Fitting a minibinder to a hydrophobic, arginine-edged site

The site on this Sphingomonas DUF1318 domain-containing protein posed a mixed chemical problem. Its helices presented aliphatic and aromatic side chains with arginines around them, so a binder had to cover a greasy surface while accommodating positive charge. The structures were computed, and so was every effect on binding described here; none was measured.

Target sequence: MRRALLLAAGAVALLAGPAPAQNSPVIAAARLAGQVGERYDGFLGTVQPQGGIVRSATDGVNIRRRTLYARFAAQRGVSPAEVGITAGCTLLARVQVGEAYLLSDNVWRRRQPGESAPVPSYCTGG

Starting minibinder: MLTPADILLIRILILQLLPKDLIDEFTSERIKKSAEELEKWKEELENIPDEEVTEEEKEEVNEQIDKAKDMLEEAAKEVAEAEANQ

Computed backbone of the complex, before any changes:
Amino acid sequence: MRRALLLAAGAVALLAGPAPAQNSPVIAAARLAGQVGERYDGFLGTVQPQGGIVRSATDGVNIRRRTLYARFAAQRGVSPAEVGITAGCTLLARVQVGEAYLLSDNVWRRRQPGESAPVPSYCTGG
Amino acid sequence: MLTPADILLIRILILQLLPKDLIDEFTSERIKKSAEELEKWKEELENIPDEEVTEEEKEEVNEQIDKAKDMLEEAAKEVAEAEANQ
């Protein structure tokens, strides 16, 4: 029953329309500028304090992510933090050259040319 | 704690989420790479030791991979149609 909840309620959330597409240009520009990046815990972070549209767009992404992590966690009987860290593995794998990211040592970095995506070693699957 | 099957399900979930929340372009190349990742994860599922994954979990992960593939094929058709109209 709880697994079907993820699919049924999540089908609308997972397959729901492209309303969030309005945030994509702001986040895209902020990533290129090194203002936001993926964190190891599965959330988007601001490298330096941000206000205005960058902060608002970042908060919007994180609200949706938090909701999804909490629903998955409830269905599986695990903590949302574990789900977030696992999702972070996938998100960090997609960090592009020049983009910022934050690992568990809380040091913001930029992926350099020639470097592999910044996927931590604990991410190699159970 | 999270099982290997849960980890794969989370990857599939994030893959489906990215086009809506992130700056991923809806391009044929991106769609093709996503499909290749799904096939790679299917191989990972088959390589999980039998004691770490149940048949029910294998069926669930495979079902979600198949659904994600269908979603990607539909997205590819929509991208091709949108490109033709632009």

In the starting model, the binder's first helix laid I7, L9, I10, I14 and L17 across a patch that included the target's L68, Y69, F72, T86, A87 and L91. The binder's D6 and D21 paired with the target's R76 and R64. Each step was built on the best design so far, the working design, and compared with it.

The first step was I14V. The binder's I14 had packed against the target's Y69, A87, T90 and L91. Predicted binding improved, and V14 was carried forward. Valine kept all these neighbors except Y69, while the pose shifted and the binder's D21 lost its salt bridge to the target's R64. The smaller side chain may have let the helix settle differently, but the contacts alone did not explain the gain.

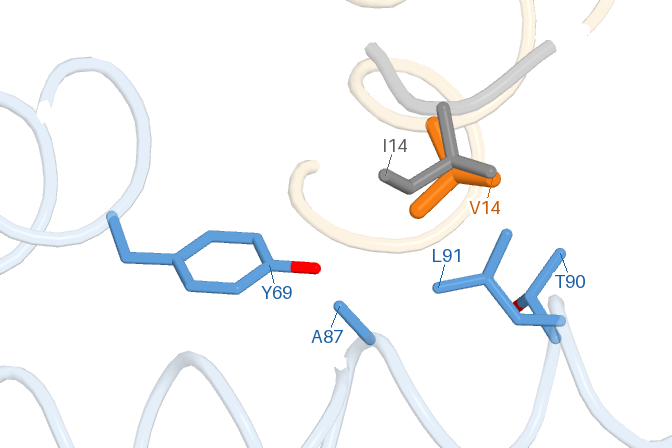
I14V beside the target's Y69, A87, T90 and L91, with the old side chain gray, the new one orange and target residues blue. Dashes in these pictures mark polar contacts in a single prediction; the text follows the consensus of the predictions, so the two can differ.

L18W replaced a first-helix leucine that lay against the target's R65 and L68. Compared with the working design, the variant showed about the same computed affinity, so L18 stayed. In a shifted pose, tryptophan packed on the target's R94, apparently trading one contact surface for another.

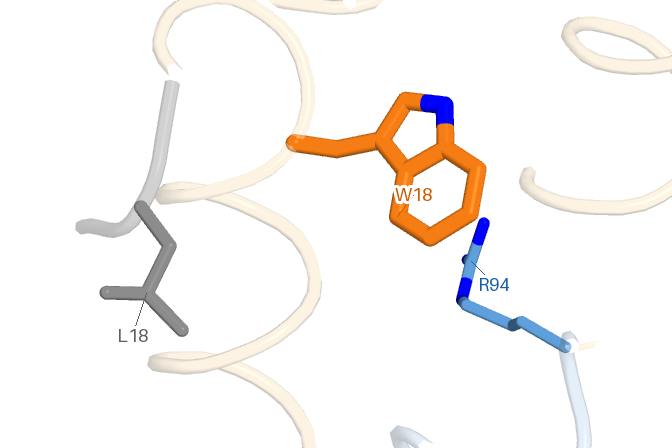
L18W near the target's R94, with the old binder laid onto the new pose.

E78I changed a third-helix glutamate that rested on the target's L15. The replacement was predicted to be detrimental and was dropped. Isoleucine found no steady partner and the pose moved, so the added hydrophobicity seemed to buy nothing.

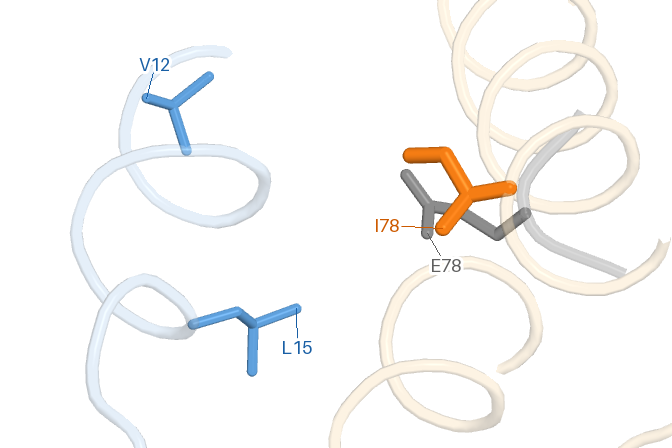
E78I with the target's V12 and L15.

I23P fell in the loop after the first helix, where isoleucine only grazed the target's L14. Modelled binding improved, and P23 was kept. Proline packed on the target's S24, and as the pose shifted, the binder's L13, L18 and D21 picked up the target's L68, R94 and V61, respectively. Proline restricts the backbone and may have held the loop in a useful shape.

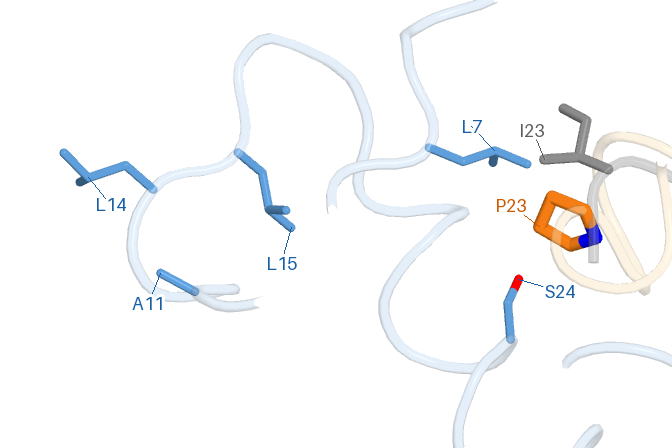
I23P with the target's L7, A11, L14, L15 and S24.

R30E, E60K and E78K reversed three charges together. R30, in the second helix, had hydrogen-bonded to the target's Q96; in the third, E60 had paired with the target's R76 and E78 had brushed the target's A4. The variant showed a large loss of predicted affinity and was discarded. It could not be placed reliably on the target. Lysine facing R76 might have been repelled, but no replacement could be blamed individually.

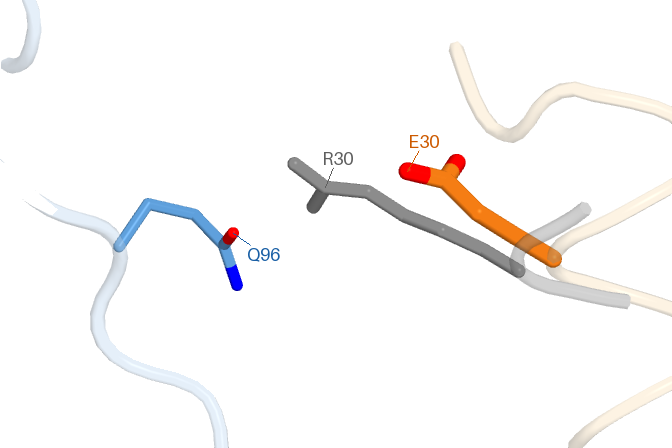
R30E near the target's Q96, with the variant laid onto the earlier pose.

R11L, L22F and P23L also came together. R11, in the first helix, had just reached the target's T90, while the loop residues L22 and P23 sat against the target's R31 and S24. The set was computed to be strongly detrimental and was rejected. Again the model gave no trustworthy arrangement. Added bulk and the loss of proline could have disturbed the loop, though R11L might also have contributed.

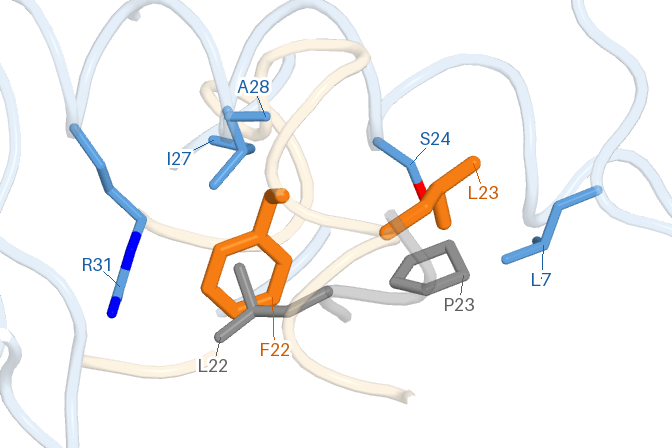
L22F and P23L, laid onto the earlier pose, near the target's S24, I27, A28 and R31.

D21T replaced the aspartate at the end of the first helix, which packed on the target's V61 and formed salt bridges with its R64 and R65. Predicted binding fell, so D21 remained. Threonine kept the V61 contact but lost the salt bridges, suggesting that negative charge was what mattered beside these arginines.

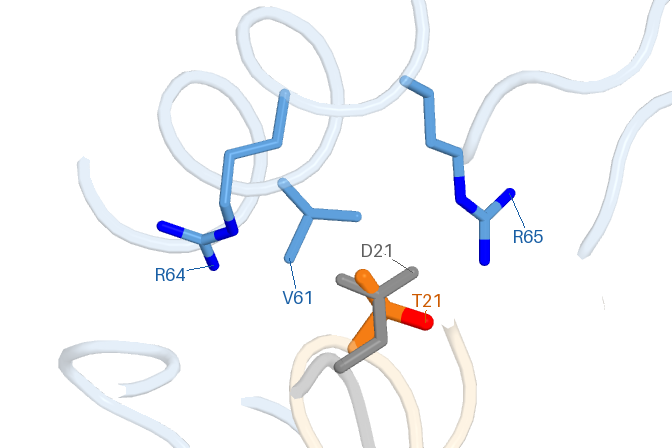
D21T with the target's V61, R64 and R65.

The next step combined L22H, R30E and E74M. L22 had touched the target's R31 and R30 its Q96, while E74, in the third helix, had no steady partner. Against the working design, the variant lost computed affinity and was set aside. Histidine added a hydrogen bond to R31, but E30 and M74 made no lasting contact, and the binder's P23 left the target's S24. R30E had now appeared in two unfavorable sets, though never alone.

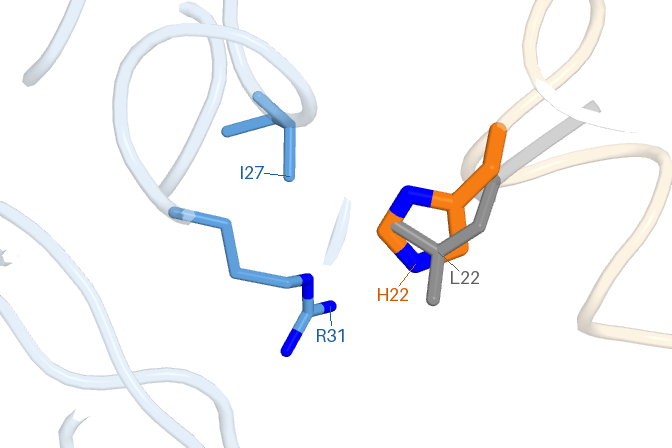
L22H with the target's I27 and R31.

E78R returned to the glutamate that brushed the target's A4. It was predicted to be beneficial and joined the working design. Arginine made no steady contact, but the pose shifted, bringing the binder's D24 onto the target's A28 and breaking the hydrogen bond from the binder's R30 to the target's Q96. Any benefit was presumably indirect.

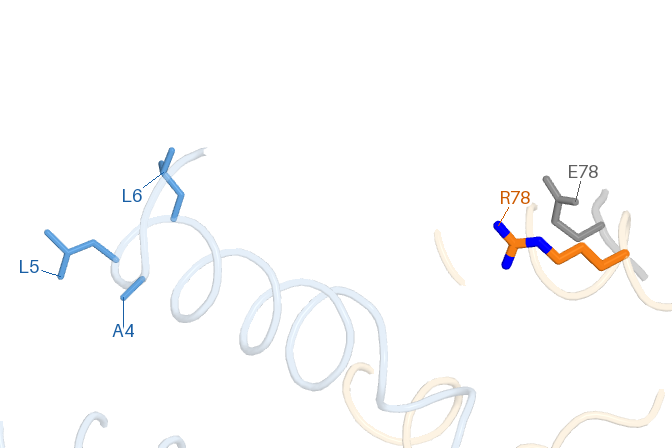
E78R with the target's A4, L5 and L6.

L13K, V14I and K33E followed as a group. L13 had lain on the target's L68 and F72, and V14 on its A87 and L91; K33, in the second helix, had no steady contact. Modelled binding improved, and all three were retained. In the shifted pose, lysine still packed on L68 and F72, probably through its aliphatic stem, and E33 made no lasting contact. The restored isoleucine reached the target's R65, Y69 and T90 as well as A87 and L91. Fuller packing may have helped, but valine had been favored earlier, so either the surroundings now mattered or the other replacements supplied the gain.

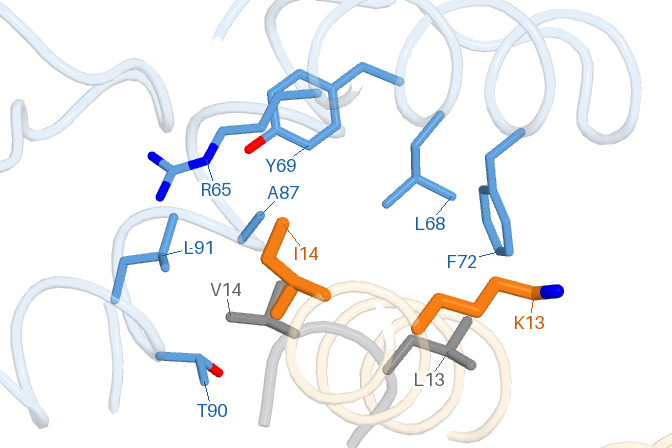
V14I and L13K with the target's R65, L68, Y69, F72, A87, T90 and L91.

V79L enlarged a third-helix residue with no steady target contact. The variant showed essentially no change in predicted affinity, and V79 stayed. Leucine made no lasting contact either, as suited a position away from the interface.

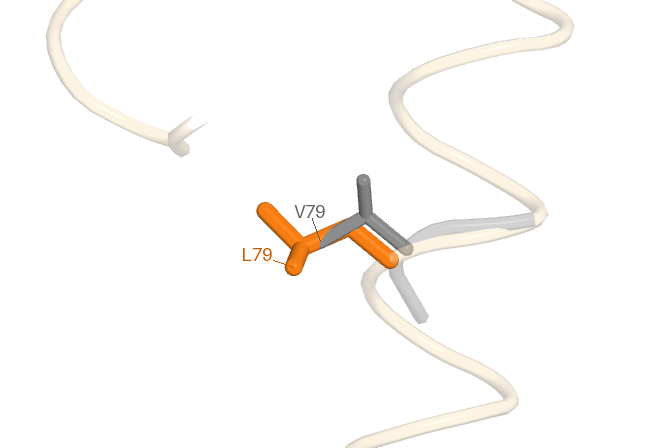
V79L, with no target residue near enough to be drawn.

L2K changed an N-terminal leucine that packed on the target's V78 and E82. It was computed to be roughly neutral and was not adopted. Lysine lay against the target's G77, while the binder's M1 took up the target's F72 and E82, perhaps compensating for the missing leucine.

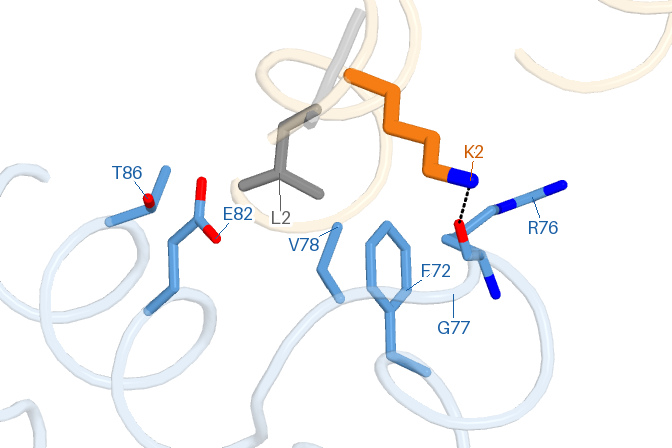
L2K with the target's F72, R76, G77, V78, E82 and T86.

P19I replaced a proline late in the first helix that had no steady partner. Predicted binding improved, and I19 was carried forward. Isoleucine made no lasting contact itself, but the following loop engaged: the binder's L22 packed on the target's S24, P23 met the target's A21, and D24 gained a backbone hydrogen bond with the target's S24. Some first-helix packing on the target's V61, R64 and L68 was lost. Removing proline probably let the helix end and loop settle more favorably.

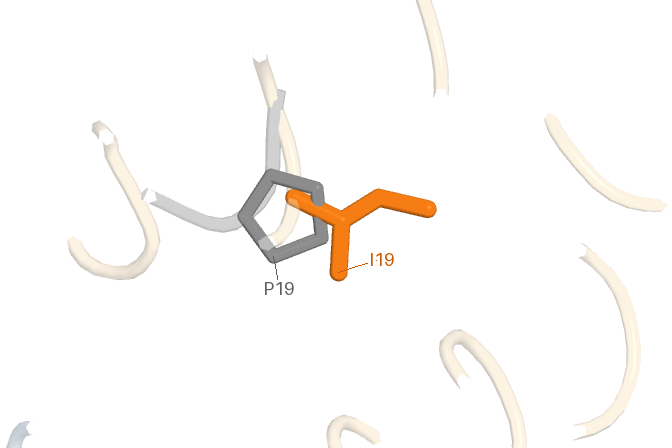
P19I, with no target residue near enough to be drawn.

D6N altered a first-helix aspartate that packed on the target's F72 and formed a salt bridge with its R76. Computed affinity was about level with the working design, which kept D6. Asparagine preserved the packing and hydrogen-bonded to R76, so a neutral polar group seemed sufficient.

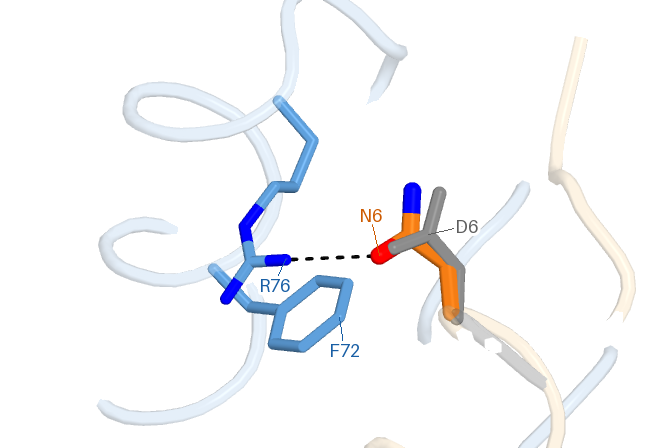
D6N with the target's F72 and R76.

D24N changed the loop aspartate that hydrogen-bonded to the target's S24 and packed on S24 and P25. It was predicted to be about neutral and was not kept. Asparagine reproduced these contacts, which apparently needed no charge.

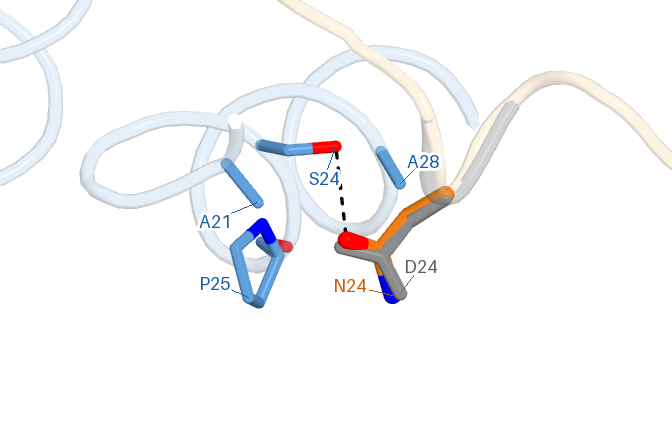
D24N with the target's A21, S24, P25 and A28.

L9W replaced a first-helix leucine resting on the target's F72. Modelled binding was essentially unchanged, so L9 remained. Tryptophan also reached the target's L68, but the binder's K13 left F72 and its E60 lost the salt bridge to the target's R76. Gains and losses may have cancelled.

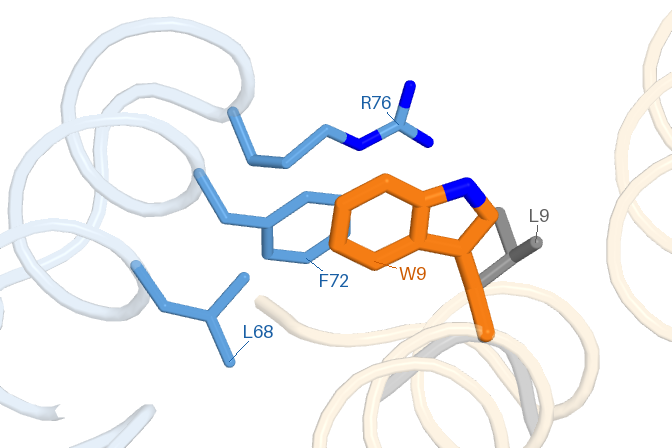
L9W with the target's L68, F72 and R76.

K13E reversed the charge of the lysine lying on the target's L68 and F72. The variant showed about the same predicted affinity, and K13 stayed. Glutamate kept the packing and added a salt bridge to the target's R71, which may have been too exposed to water to contribute much.

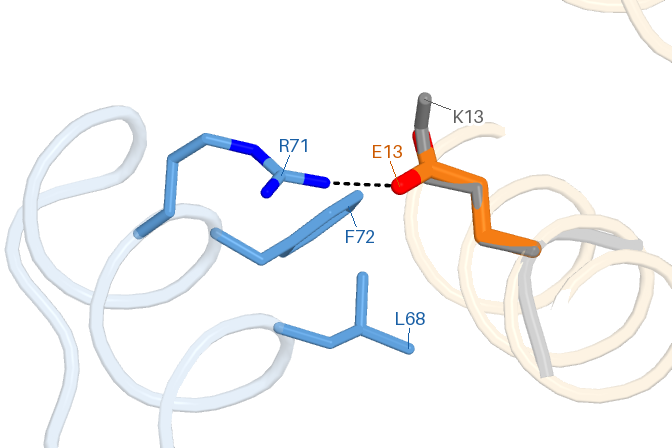
K13E with the target's L68, R71 and F72.

R78F replaced the third-helix arginine, which had no steady partner. It was computed to be roughly neutral and was not taken up. Phenylalanine found no partner either. Its tolerance argued against a need for positive charge, leaving the differences at this position unexplained by contacts.

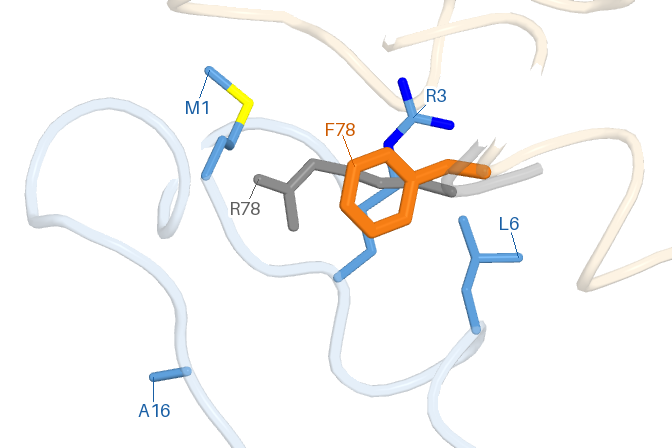
R78F with the target's M1, R3, L6 and A16.

D24H, R30Y and E37M were made together. D24 had engaged the target's S24 and P25. In the second helix, R30 had packed on the target's Q96 and hydrogen-bonded to the backbone of its R94, close to that like charge, while E37 formed a salt bridge with R94. Predicted binding was about unchanged, and the working design stood. Histidine preserved the loop contacts, Y30 made a backbone hydrogen bond with R94, and both Y30 and M37 packed on it. New packing and relief of repulsion may have offset the lost salt bridge.

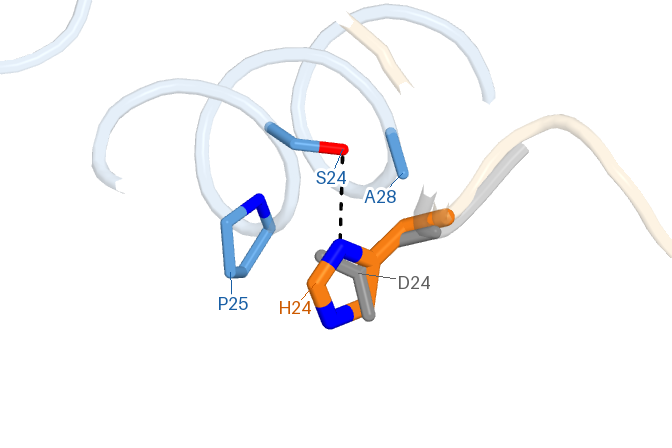
D24H with the target's S24, P25 and A28.

The best design overall carried L13K, P19I, I23P, K33E and E78R, with position 14 back at isoleucine. Its interface was confidently modelled, and its predicted binding was far better than that of the starting design.

Final minibinder: MLTPADILLIRIKILQLLIKDLPDEFTSERIKESAEELEKWKEELENIPDEEVTEEEKEEVNEQIDKAKDMLEEAAKRVAEAEANQ

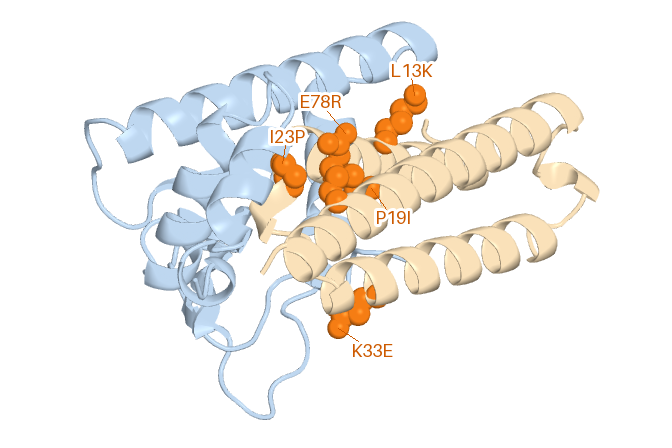
The final complex, with the target pale blue, the binder pale orange and side chains that differ from the start as orange spheres.

The predictions favored a first helix with a hydrophobic face, where the binder's I7, I10, I14 and L18 covered the target's Y69, F72, V83, T86, A87, T90 and L91. Positions 7 and 10 were never varied, so their importance was inferred from contacts. Position 14 suited a branched aliphatic residue, and tryptophan at 9 or 18 added no predicted benefit. Position 13 accepted either charge on a side chain long enough to pack on the target's L68 and F72.

Among the polar contacts, the clearest preference was for an acid at binder position 21, facing the target's R64. Position 6 could meet the target's R76 with an acid or an amide, and position 24 accepted several polar side chains against the target's S24. The models preferred isoleucine to proline at 19, and proline to isoleucine at 23. They argued against threonine at 21 and isoleucine at 78 and, less specifically, against the sets that reversed charges at 30, 60 and 78 or put bulkier residues into the loop at 22 and 23.